The starting design was a small helical binder that laid its first helix across the strands of a PTS sugar transporter subunit IIA from Microbacterium.

Target sequence: MTVILSPLVGVVLPLADVPDQLFAQGAMGPGVAVEPPLEIVDVVSPVEGTLLQVFPHAFVVVTDEGVGVLVHLGLDTVQLQGEGFTPYAAKGDRVAAGTPVIAYDVPAIRAAGLASVVPVVVLERSADDVSLHAAEGAEITPGTPLLSV

Starting binder: MSKKKRKFARMVIVKVHVIRGTESAEEIFEEVKDEVDEEFLKEFLKFVEKYWEVFKPEQKEKIKKLIELFIEKLSQ

Along that helix, A9, V12, I13 and V16 covered target L52, F55, V60 and L123, while K15 and R20 formed salt bridges with target E124 and D20. From the third helix, F47 and Y51 rested on target A27. All structures and binding effects here are computed estimates that would need confirming by experiment.

Each mutant was compared with the reference, the best design up to that point. Residues belong to the binder unless marked as the target's.

## Mutant 1: M11S+F47M

The predicted verdict on M11S+F47M was that binding worsened. M11 had grazed target E124 and F47 had rested on target A27, but neither replacement kept a steady contact. The binder also sat differently, and neither substitution could be blamed alone.

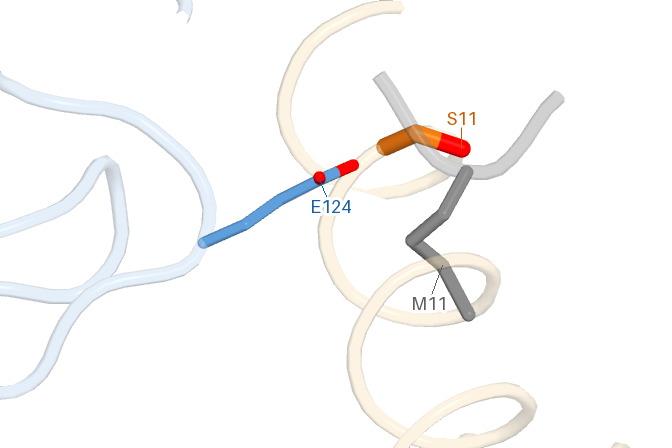
M11S near target E124, with the old side chain in gray, the new one in orange and the target in blue. Each close-up shows one of several predicted models, with close polar atoms joined by dashes; the discussion ignores those that don't recur across predictions.

## Mutant 2: K5L+E23P

K5L+E23P was predicted to be affinity-neutral. Leucine could not keep the lysine's hydrogen bond to the backbone of target D64, and only brushed target V62 and G66. Proline touched target F55 as lightly as glutamate had.

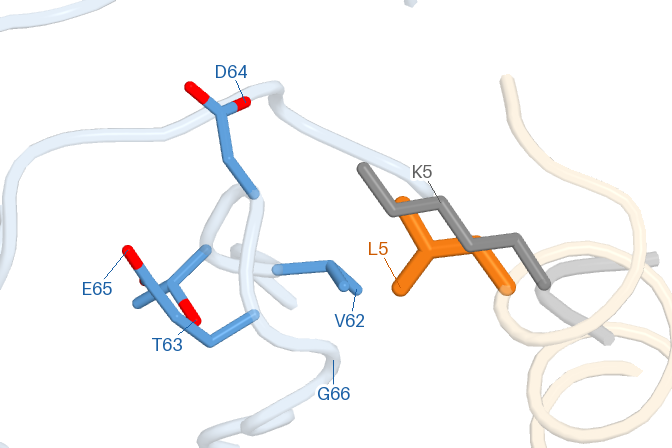
K5L beside target V62, D64 and G66.

## Mutant 3: K15R+E23K

Predicted affinity for the K15R+E23K variant went down. Arginine kept the salt bridge to target E124 but lost the lysine's packing against it, and K23 lost touch with target F55. Y51 gained a hydrogen bond to the backbone of target G26, but neither that nor the conserved charge was enough.

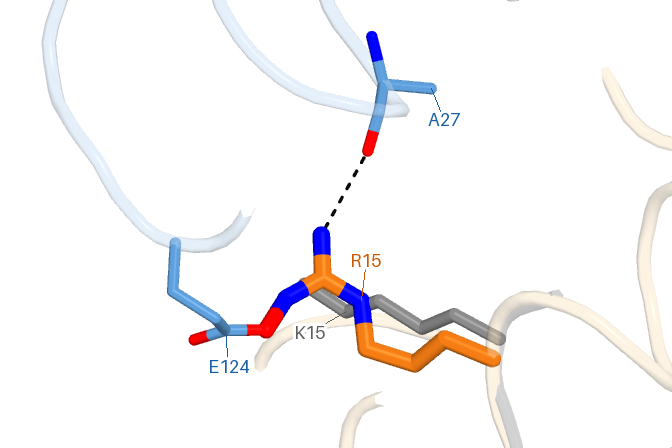
K15R with target A27 and E124.

## Mutant 4: T22A

Compared with the reference, T22A produced tighter predicted binding and was carried forward. This loop residue barely reached target V78 as either threonine or alanine, so the contacts did not explain the gain.

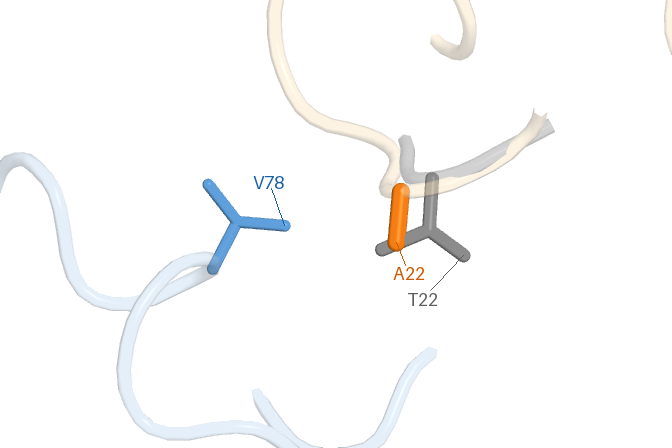
T22A near target V78.

## Mutant 5: Q59N

With Q59N applied, modelled binding persisted essentially unchanged. Both amides only skimmed target L22 from the fourth helix, so shortening the side chain probably had little to disturb.

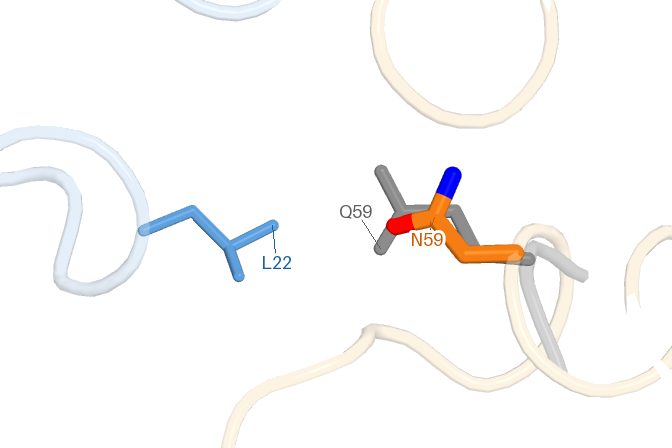
Q59N near target L22.

## Mutant 6: R20I+S75K

R20I+S75K made predicted binding far stronger and became the reference. Arginine had paired with target D20 and lain against target F23 and H72. Isoleucine gave up D20 and F23 to pack on target F55, L70 and H72, keeping the backbone hydrogen bond to target H57.

A compact hydrocarbon plausibly suited this largely nonpolar patch better than a charge that is costly to strip of water. Position 75 had no steady contact before or after, making R20I the likelier cause, though it was never tested alone.

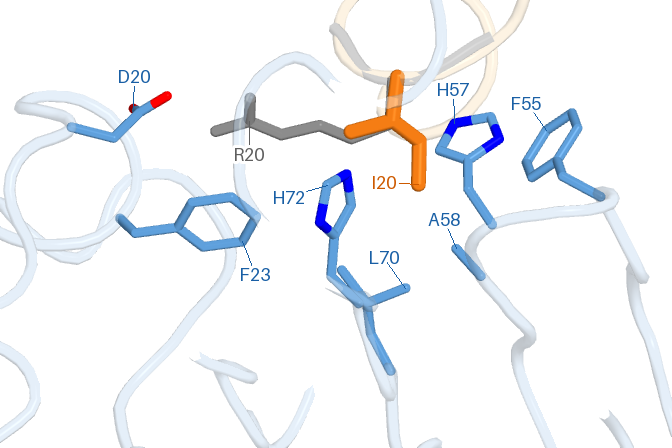
R20I among target D20, F23, F55, L70 and H72.

## Mutant 7: F8Y+I20Q

For F8Y+I20Q, the computed verdict was much poorer binding. F8 had packed on target V62, G68, L123 and E124. Tyrosine hydrogen-bonded to the backbone of G68 and L123 but lost the packing on V62 and L123. Glutamine likewise hydrogen-bonded to target H72 while leaving target F55 and L70 for F23. At both sites, polar bonds replaced hydrophobic packing, apparently a poor trade overall.

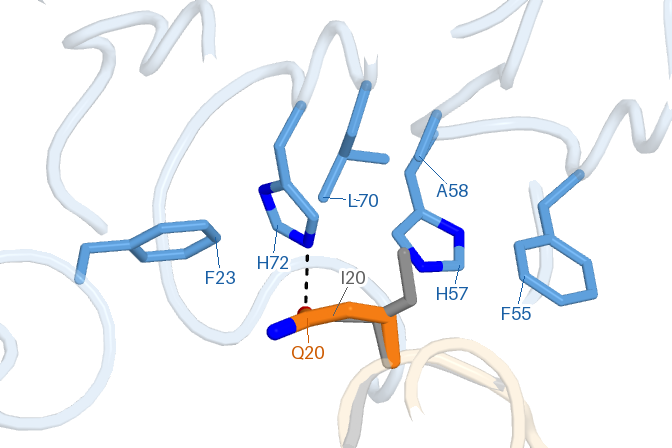
I20Q among target F23, F55, L70 and H72.

## Mutant 8: H17N

H17N came out as affinity-neutral in the prediction. Asparagine preserved the hydrogen bond to target Q53 but lost the ring's packing on target F55, while I20 gained packing on target H57. The histidine ring therefore seemed dispensable.

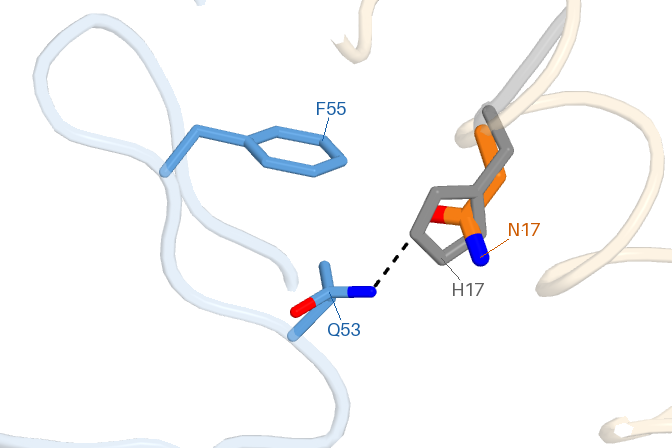
H17N with target Q53 and F55.

## Mutant 9: M11E

Predicted affinity fell for the M11E variant. Where methionine had lightly touched target E124, glutamate placed a like charge nearby, and added packing of I20 on target H57 did not compensate. Repulsion may have contributed, as may the loss of methionine itself.

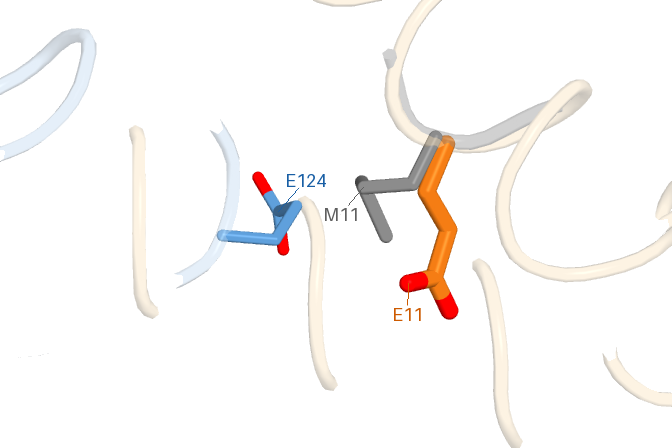
M11E beside target E124.

## Mutant 10: K15Y+Y51F

Against the reference, K15Y+Y51F gave far looser predicted binding. Y15 lost the salt bridge and packing with target E124, merely brushing it and target M28. F51 still lay on target A27, and I20 picked up target H57. The contacts pointed to the missing lysine, although a role for the lost hydroxyl at 51 could not be excluded.

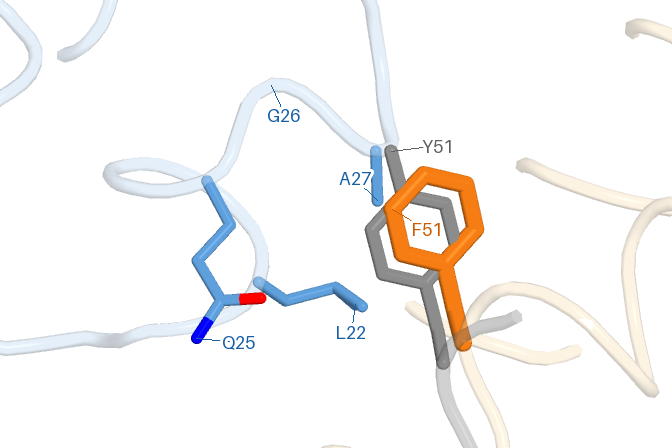
Y51F with target L22, Q25, G26 and A27.

## Mutant 11: A9M+I20L

When A9M+I20L was applied, binding was expected to hold about level. Methionine reached beyond target L52 to V62, while F8 lost target V62 and G68. Leucine retained target L70, H72 and the H57 backbone bond but lost target F55, and V54 gained target Q25. Position 20 seemed to tolerate another aliphatic side chain, unless gains and losses cancelled.

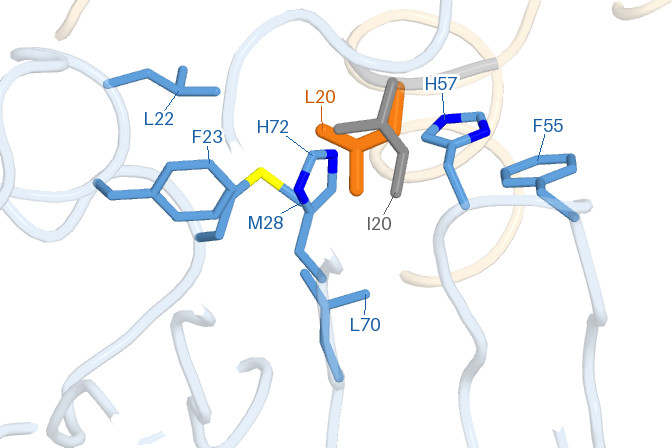
I20L among target F55, H57, L70 and H72.

## Mutant 12: K15I+F47L

K15I+F47L made modelled binding much weaker. Neither new residue held a steady contact, so the salt bridge to target E124 and the ring's packing on target A27 both disappeared. The first helix also rearranged its contacts: A9, I13 and V16 gained some, while K5 and F8 lost some. Both substitutions may have been costly.

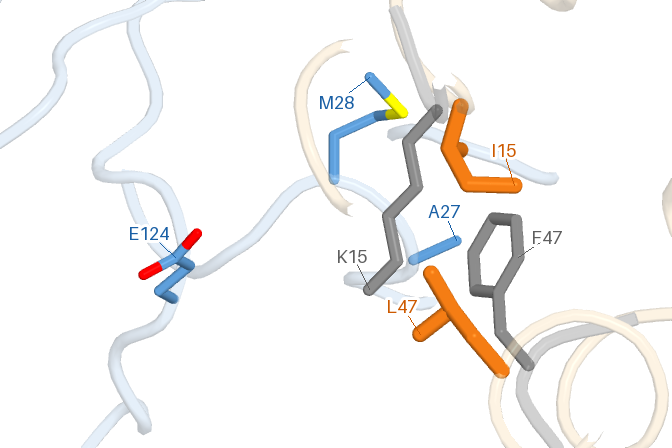
K15I and F47L with target A27, M28 and E124.

## Mutant 13: F47P

The predicted verdict on F47P was weaker binding. Proline lost target A27, and although Y51 gained target Q25, F8 and V12 shed hydrophobic contacts. Proline can distort a helix, but methionine and leucine had also lost A27, suggesting that the aromatic ring helped seat the binder.

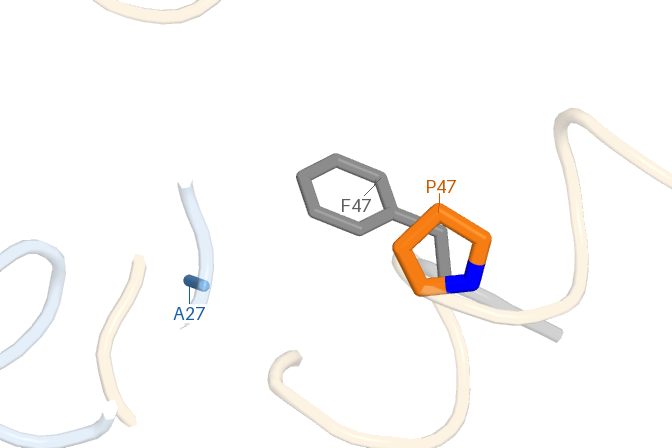
F47P near target A27.

## Mutant 14: E31P

E31P was computed to be affinity-neutral. It removed the second helix's salt bridge to target K91 and put no contact in its place. That pair probably contributed little, as is common when water competes for the charges.

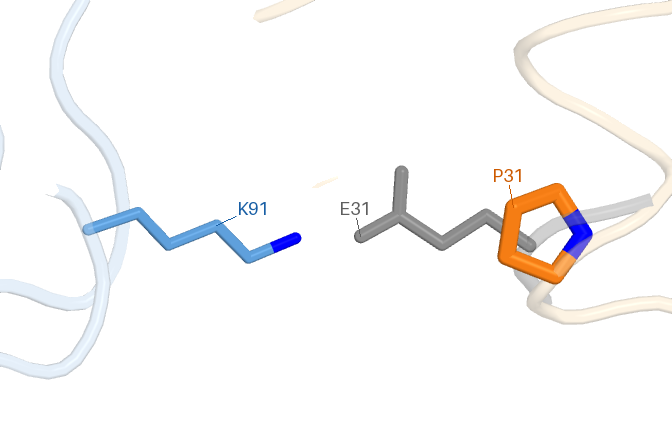
E31P near target K91.

## Mutant 15: M11Y

Predicted affinity for the M11Y variant dropped. Tyrosine packed on target E124 more fully than methionine had, but A9 lost target L52. With serine, glutamate and tyrosine all appearing in poorer mutants, methionine may have had a structural role that its slight target contact did not reveal.

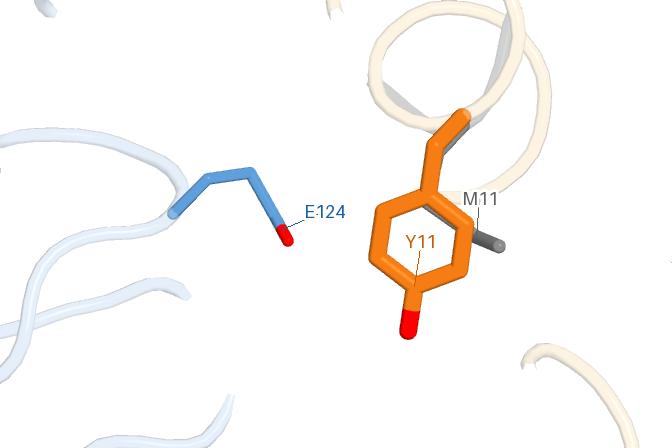
M11Y beside target E124.

## Mutant 16: I13V

Relative to the reference, I13V produced roughly equivalent predicted binding. Valine still packed on target L52, although A9 lost that contact. The smaller branched side chain apparently covered enough of the leucine.

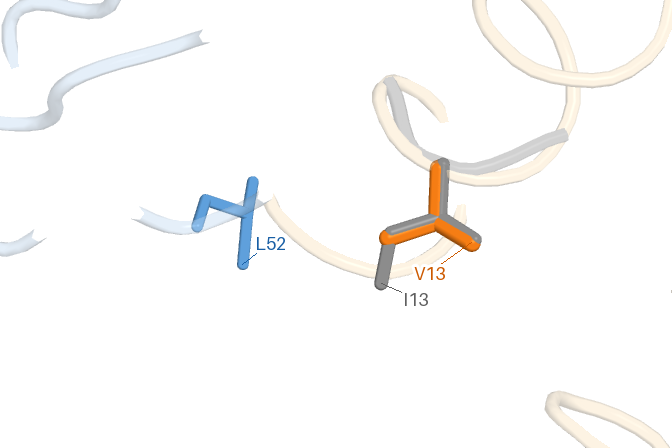
I13V against target L52.

## Mutant 17: I19A

With I19A applied, binding was expected to strengthen, and this mutant became the reference. Alanine packed on target L22 and M28, as isoleucine had. F8 lost target G68, but Y51 gained packing and a hydrogen bond to the backbone at target G26, and V54 reached target Q25. Removing bulk may have let the third helix settle closer.

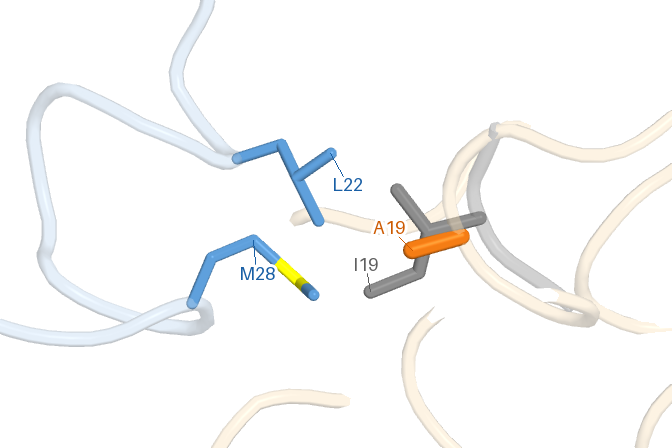
I19A against target L22 and M28.

## Mutant 18: Y51D

Y51D made predicted binding weaker. Aspartate still touched target A27 but lost the packing and hydrogen bond at target G26, and V54 lost target Q25. A short, charged side chain probably could not span this loop as tyrosine had.

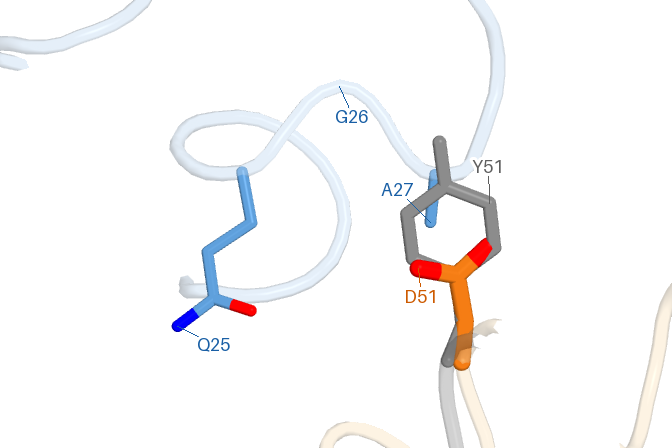
Y51D beside target Q25, G26 and A27.

## What the predictions favored

The best design carried I19A+R20I+T22A+S75K. Its interface was confidently modelled, and it was predicted to bind far better than the starting design.

Final binder: MSKKKRKFARMVIVKVHVAIGAESAEEIFEEVKDEVDEEFLKEFLKFVEKYWEVFKPEQKEKIKKLIELFIEKLKQ

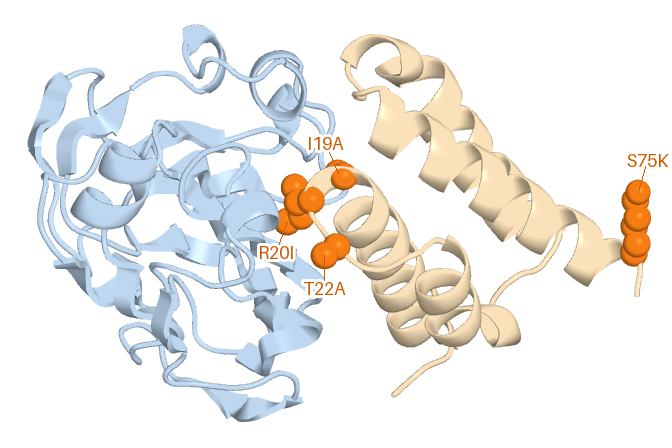
The final complex, with the target in pale blue, the binder in pale orange and the substituted side chains as orange spheres.

The predictions favored a hydrophobic first helix, with F8, A9, V12, I13 and V16 along the target's strands and an aliphatic residue at 20 against target L70 and H72. They preferred alanine at 19 and 22, and tyrosine at 51 on the target's G26 and A27 loop. Lysine at 15 looked best for target E124, though it was only ever changed alongside another residue. M11 and F47 also seemed worth keeping, despite lacking firm target contacts in the final model.

Positions 13, 17 and 59 accepted smaller side chains, and the salt bridge at 31 appeared optional. The predictions argued against acidic residues at 11 or 51, proline at 47, and trading hydrophobic packing for hydrogen bonds at 8 and 20 together.